A binder for this site on the DUF2917 domain-containing protein from Holdemania had to suit mixed chemistry: a glutamine-rich helix, an exposed strand edge, and hydrophobic side chains interspersed with charges. All structures and binding outcomes here were computed, and none was measured in an experiment.

Target sequence: MRSAQDQIQLQQLRRLLLGSEQIEVSHDQLAFYAEGQNRRLVQSGNWLLVQPGTWIFFDQVISVQFEQRQDQIWMRLVSETGEWEAIIGDAQ

Starting minibinder, 94 residues: GFRFDLKLDTVKFLGEPFLSVNIEIKKESEGSDKELDKKAKDLENKFKKDLEKFDLSEKKKKAIRKYFKDALKRAVELMKAGDPTVNANFYQNQ

Folding the sequences together gives this model.
Amino acid sequence: MRSAQDQIQLQQLRRLLLGSEQIEVSHDQLAFYAEGQNRRLVQSGNWLLVQPGTWIFFDQVISVQFEQRQDQIWMRLVSETGEWEAIIGDAQ
Amino acid sequence: GFRFDLKLDTVKFLGEPFLSVNIEIKKESEGSDKELDKKAKDLENKFKKDLEKFDLSEKKKKAIRKYFKDALKRAVELMKAGDPTVNANFYQNQ
């Protein structure tokens, strides 16, 4: 079950990726081009962040996994409050 | 030097009120790590004062201040590593 805070941040992440290009999916990060520069969505400590120009999207993060399934990008998030999985964008 | 901006607001999500917090740090000219550390301390003090304007339990305020301190520390670390602009945005139930 996602909290309302997680749902808000997920919407913001989806919006960022919708406007991005060259998404490269790794098991523990996404690399992409957005807003004029190369960026990464990556875990740093207990945070899931986009760097550079960083937004703190999720906290209390224990682990994160990304996977491309067909033409969709999936994110699995394990946090101190629970575990959930969501589509975060398209792979093109 | 560096410009720090702090914005606090109430937003509604699914009919429920949330505290929205945004920290922006922007490099406008050459500056030092000492300047970053000093301004971060000042911003933490300002956040503590501004947070009192919201109707929140003491337990909730304590948790939010800890979260803010950690987020600000991370943002400063990114600035010290050369990031020219950092935004940190988070939401807390009221």

The binder's third strand paired with the target's strand edge, its second helix lay against the neighboring surface, and three aromatic side chains met the target helix. Each candidate was compared with the baseline, the best design up to that point. Residues belong to the binder unless marked as the target's.

## Candidate 1: D83W and N89Y

Combining D83W in a loop with N89Y in the third strand was disfavored by the calculation. D83 had grazed target P52, G53 and T54, while N89 had rested against target W55. The larger rings may have fitted poorly, but no reliable pose emerged to implicate either.

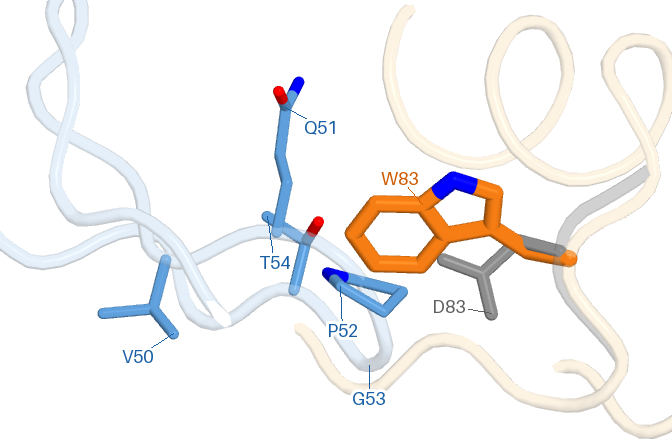
D83W overlaid on the earlier pose near target P52, G53 and T54, with the old side chain gray, the new one orange and target residues blue. In every panel, a dashed line is a polar contact in that particular model; the discussion ignores those that don't recur across predictions.

## Candidate 2: N87R

The calculation favored N87R in the third strand, and it entered the baseline. Arginine kept the backbone pairing with target T54 and the packing against target W55, adding a backbone hydrogen bond to target I56 and a salt bridge to target E35. That attraction apparently outweighed repulsion from nearby target R39. N89 also gained hydrogen bonds to target Q9 and W55, while Y67 lost one to target D59.

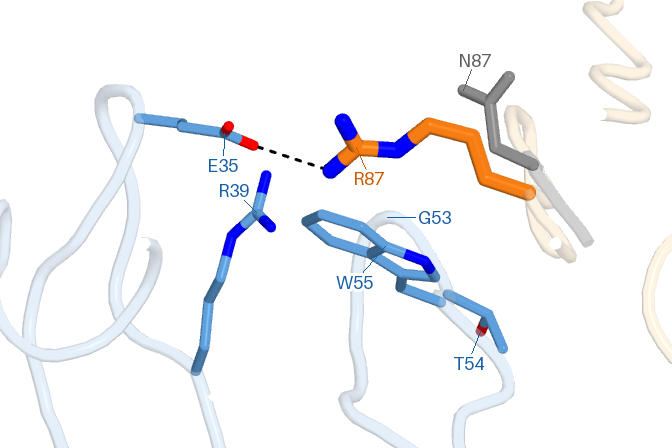
N87R beside target E35, R39, T54 and W55.

## Candidate 3: F90M

F90M, farther along that strand, was favored and carried forward. Both side chains only brushed target Q5, so local contacts offered no explanation, although D70 now met target W47.

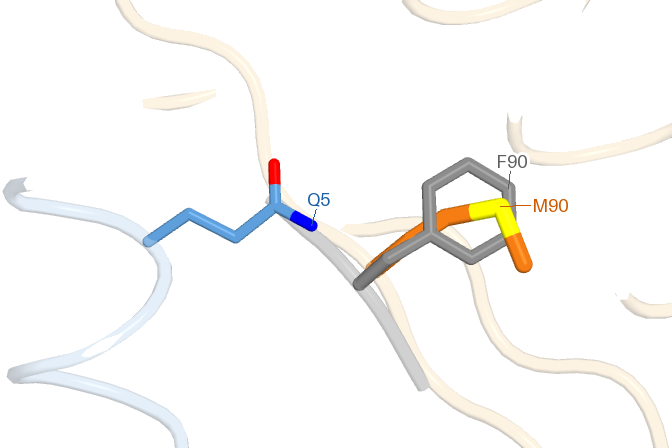
F90M near target Q5.

## Candidate 4: K7E and Y91P

Together, K7E in the first strand and Y91P in the third were strongly disfavored. K7 had made no lasting target contact, whereas Y91 had lain against target Q5 and I8. The candidate could not be placed reliably. Proline removes both the ring and a backbone hydrogen-bond donor, making it a plausible cause, though neither change was tested alone.

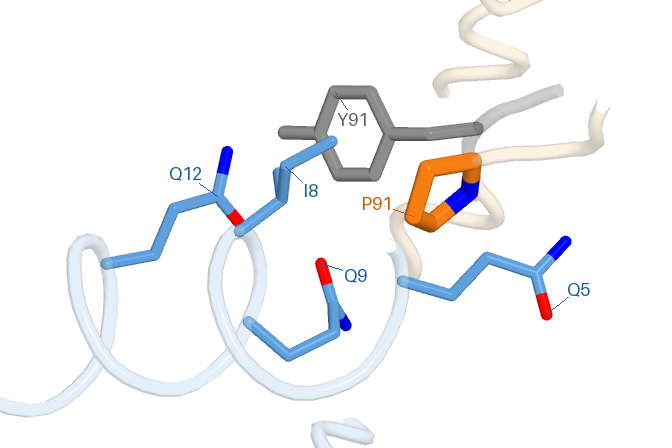
Y91P beside target Q5, I8, Q9 and Q12.

## Candidate 5: R87T

The third-strand change R87T was disfavored. Threonine preserved the backbone pairing and the contact with target W55 but lost the salt bridge to target E35, suggesting that arginine's charge and reach mattered.

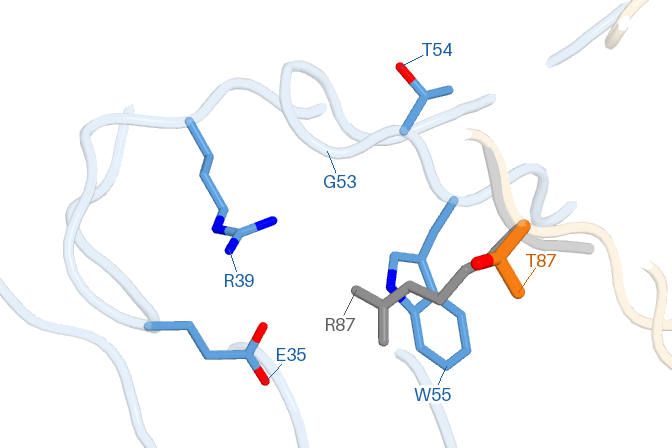
R87T near target E35, R39 and W55.

## Candidate 6: D83A

The calculation strongly disfavored D83A in the loop. In the baseline, D83 hydrogen-bonded to target T54. Alanine's methyl group cannot do so, and the lack of a dependable pose suggested that this polar contact helped anchor the loop.

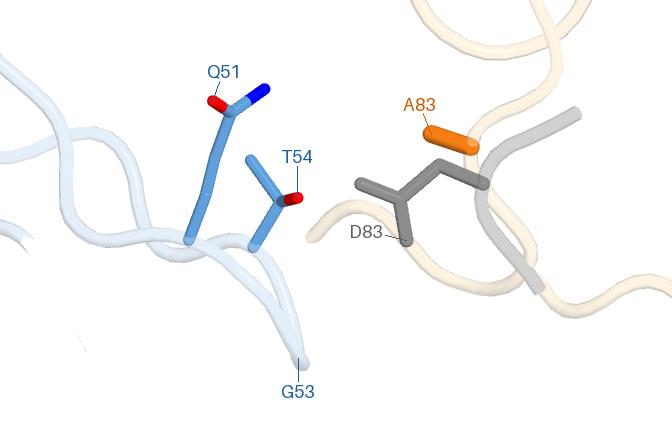
D83A beside target Q51, G53 and T54.

## Candidate 7: D83E

Lengthening the same side chain with D83E was disfavored. Glutamate still bonded to target T54 and also reached target Q51, but D70 lost contact with target W47. The shorter aspartate may have held the loop in a better position.

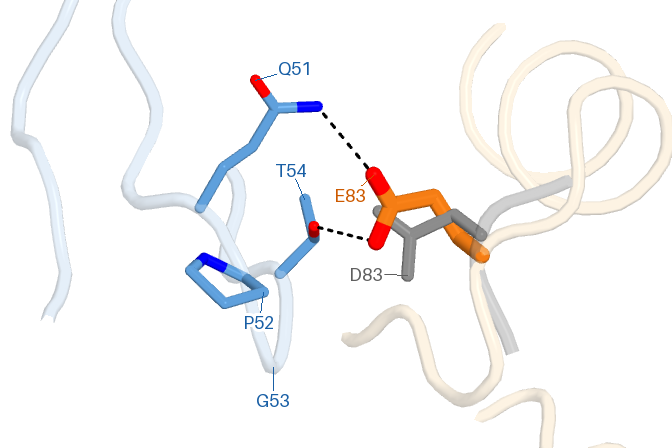
D83E alongside target Q51, P52, G53 and T54.

## Candidate 8: D70R

D70R, a charge reversal in the second helix, was favored and joined the baseline. Arginine lay against target W47, as aspartate had, and added a salt bridge to target D59. Complementing that acid probably explained the gain.

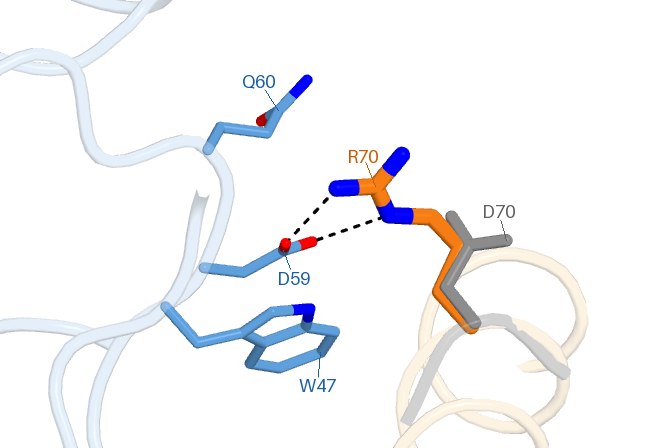
D70R near target W47, D59 and Q60.

## Candidate 9: R87V

R87V in the third strand was disfavored by the calculation. Valine suits strands, and it retained the backbone bonds to target T54 and I56 and the packing against target W55. Like threonine, however, it offered target E35 no charge, which was the likely cost.

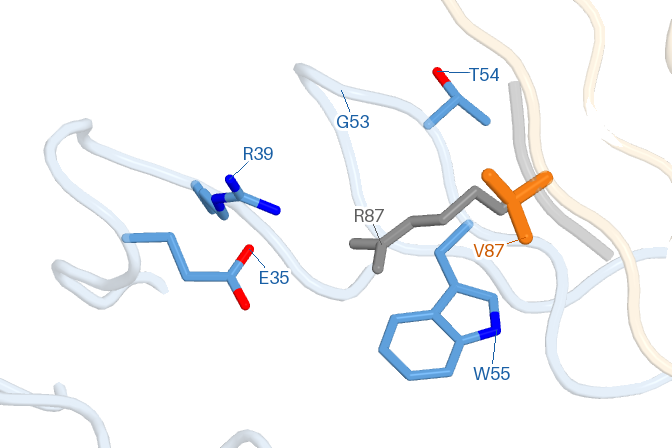
R87V beside target E35, T54 and W55.

## Candidate 10: R74E and Y91R

Pairing R74E in the second helix with Y91R in the third strand was strongly disfavored. R74 had hydrogen-bonded to target S44 and stretched across target W47 and I56, while Y91 had covered target I8 and Q9. With two contact regions altered and no trustworthy pose, the loss could not be assigned to either.

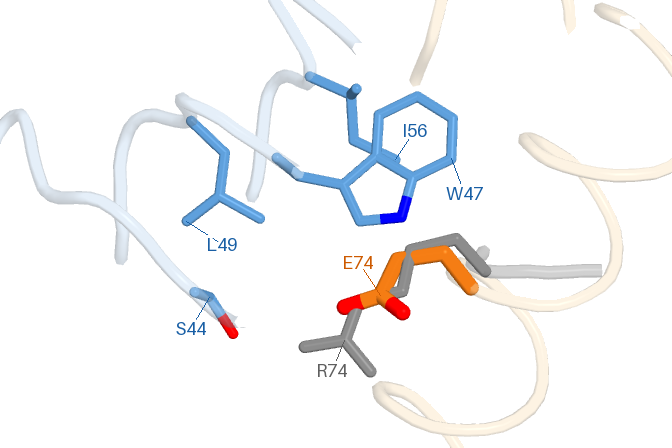
R74E near target S44, W47, L49 and I56.

## Candidate 11: R87W and N89L

The calculation strongly disfavored R87W with N89L, both in the third strand. Their backbone hydrogen bonds survived, but the salt bridge to target E35 and the side-chain bonds to target Q9 and W55 disappeared. Hydrophobic bulk and new contacts elsewhere seemed poor substitutes for these polar partnerships.

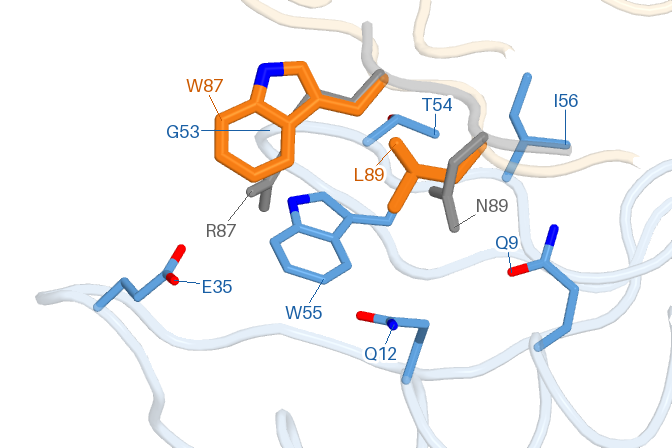
R87W and N89L among target Q9, Q12, E35 and W55.

## Candidate 12: L78F

L78F in the second helix was neither favored nor disfavored, so the baseline stood. Phenylalanine settled against target L49, Q51 and T54, which leucine had only skimmed. Meanwhile V86 lost its packing against target I56, perhaps cancelling the benefit.

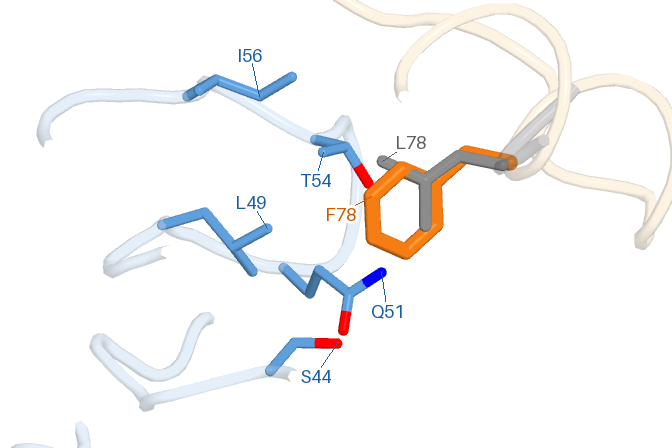
L78F beside target L49, Q51, T54 and I56.

## Candidate 13: N89M

N89M in the third strand was disfavored. Methionine kept the backbone bond to target Q9 and touched target Q12 and W55, but gave up the amide's hydrogen bonds to target Q9 and W55. This position appeared to prefer a polar side chain.

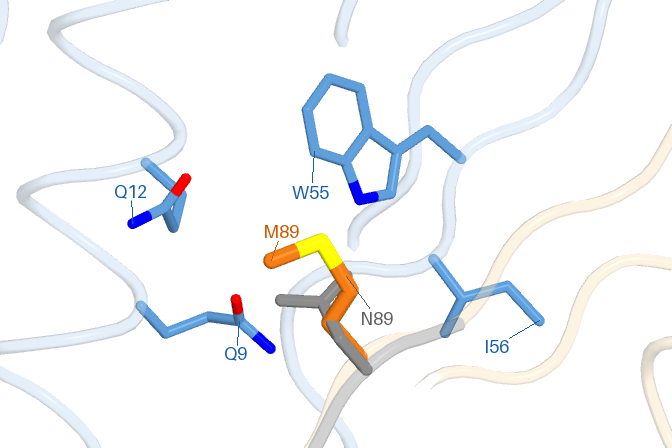
N89M near target Q9, Q12 and W55.

## Candidate 14: L78F and M90F

Combining L78F with the reversion M90F came out about even, and neither was kept. F78 again gained packing as V86 lost it, while F90 only grazed target Q9. F13, F18 and Y91 added contacts with the target helix, without a net predicted benefit.

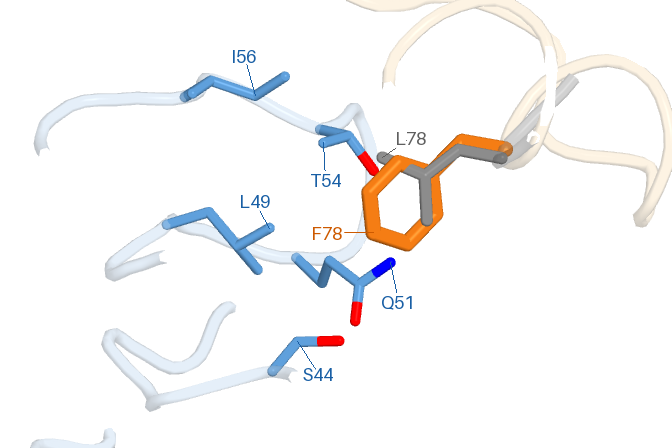
L78F, from the paired changes, near target L49, Q51 and T54.

## Candidate 15: A71I

The calculation favored A71I in the second helix, and it was retained. Both residues contacted target W47, but the larger isoleucine probably fitted the indole ring more closely. Elsewhere, N89 and Y91 gained hydrogen bonds to target Q12, while N89 lost its backbone bond to target Q9.

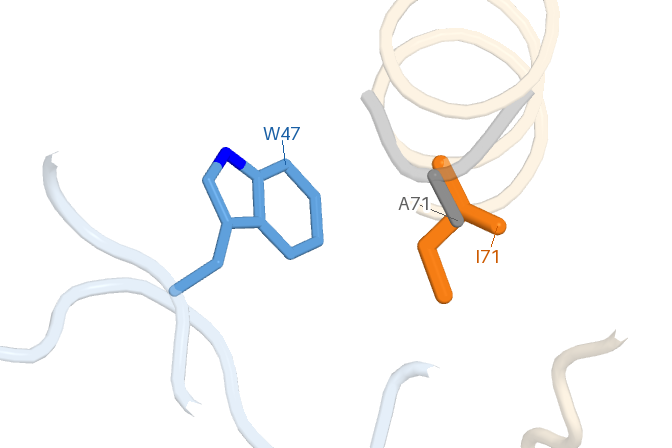
A71I beside target W47.

## Candidate 16: I71M and A88K

I71M in the second helix, together with A88K in the third strand, was strongly disfavored. Methionine scarcely reached target W47, while lysine kept alanine's contact with target I56. R70 lost its hold on target W47 and D59, and R74 its bond to target S44. A long, charged side chain at position 88 may have displaced the helix, but the two changes were not separated.

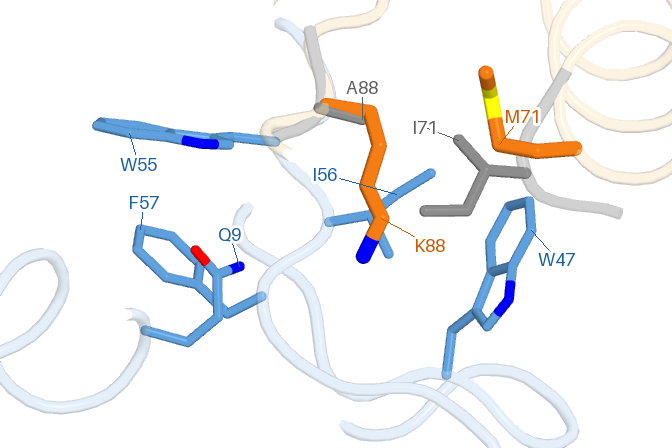
A88K and I71M near target W47, W55 and I56.

## Candidate 17: F13H and L78V

F13H in the first strand and L78V in the second helix were jointly favored, and both entered the baseline. Histidine kept a ring against target I8 and replaced packing against target Q7 with a hydrogen bond. Position 78 shifted its contact from target I56 to target T54, and D83 gained bonds to the backbone of target G53 and T54. N89 recovered its backbone bond to target Q9, while bonds to target Q12 and Q51 were lost. Either change could have driven the gain.

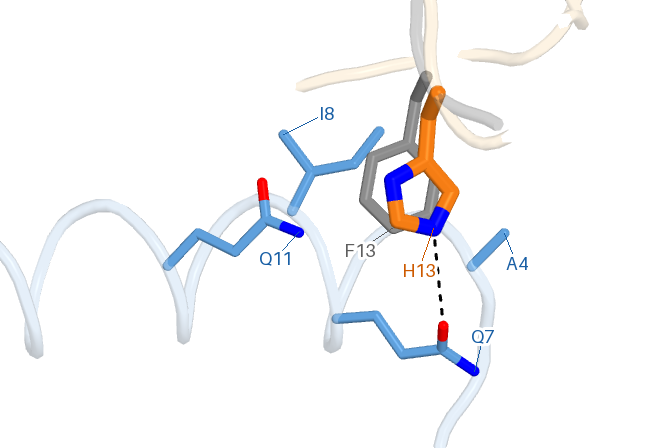
F13H alongside target A4, Q7, I8 and Q11.

## Candidate 18: H13V

H13V in the first strand was disfavored. Valine still met target I8 but could not hydrogen-bond to target Q7, and N89 lost its bonds to target Q9 as third-strand contacts rearranged. This suggested that histidine's polar ring contributed to the fit.

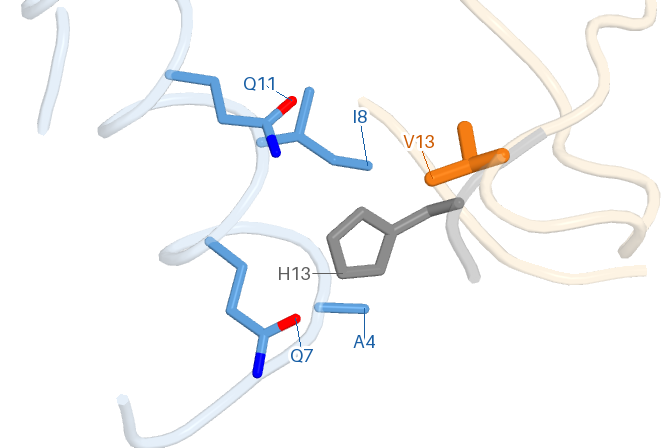
H13V near target Q7 and I8.

## The resulting design

Candidate 17 was the best overall, and the calculation strongly favored it over the start. It carried F13H, D70R, A71I, L78V, N87R and F90M, and its interface was predicted with confidence.

Final sequence: GFRFDLKLDTVKHLGEPFLSVNIEIKKESEGSDKELDKKAKDLENKFKKDLEKFDLSEKKKKAIRKYFKRILKRAVEVMKAGDPTVRANMYQNQ

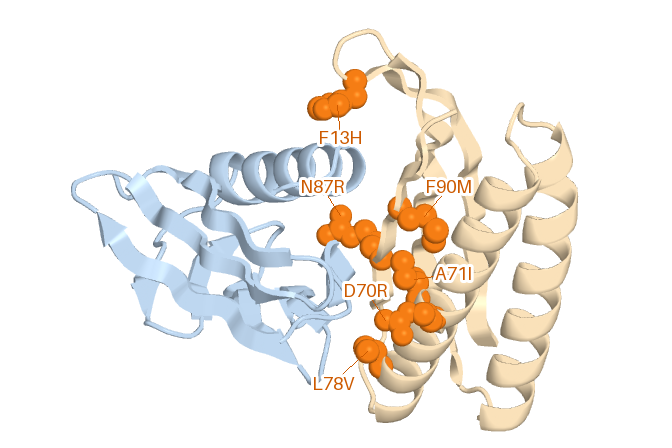
The final complex, with the target pale blue, the binder pale orange and side chains that differ from the start as orange spheres.

The predictions favored a binder strand paired with target T54 and I56 and supported by matching side chains: arginine at 87 for target E35, an amide at 89 for target Q9 and W55, and a short acid at 83 for target T54. On the second helix, they favored arginine at 70 for target D59 and a branched hydrophobic residue at 71 for target W47, with R74 retained beside target S44. The target helix was best met by a polar ring at 13, alongside the aromatic F18 and Y91. Position 78 tolerated hydrophobic residues of different sizes, and methionine was preferred at 90 for no evident reason.

The predictions argued against trading the polar contacts at 13, 83, 87 or 89 for hydrophobic side chains, and against lengthening D83. Less certainly, since these changes came in pairs, they also argued against proline or arginine at 91, an acid at 74, methionine at 71 and lysine at 88.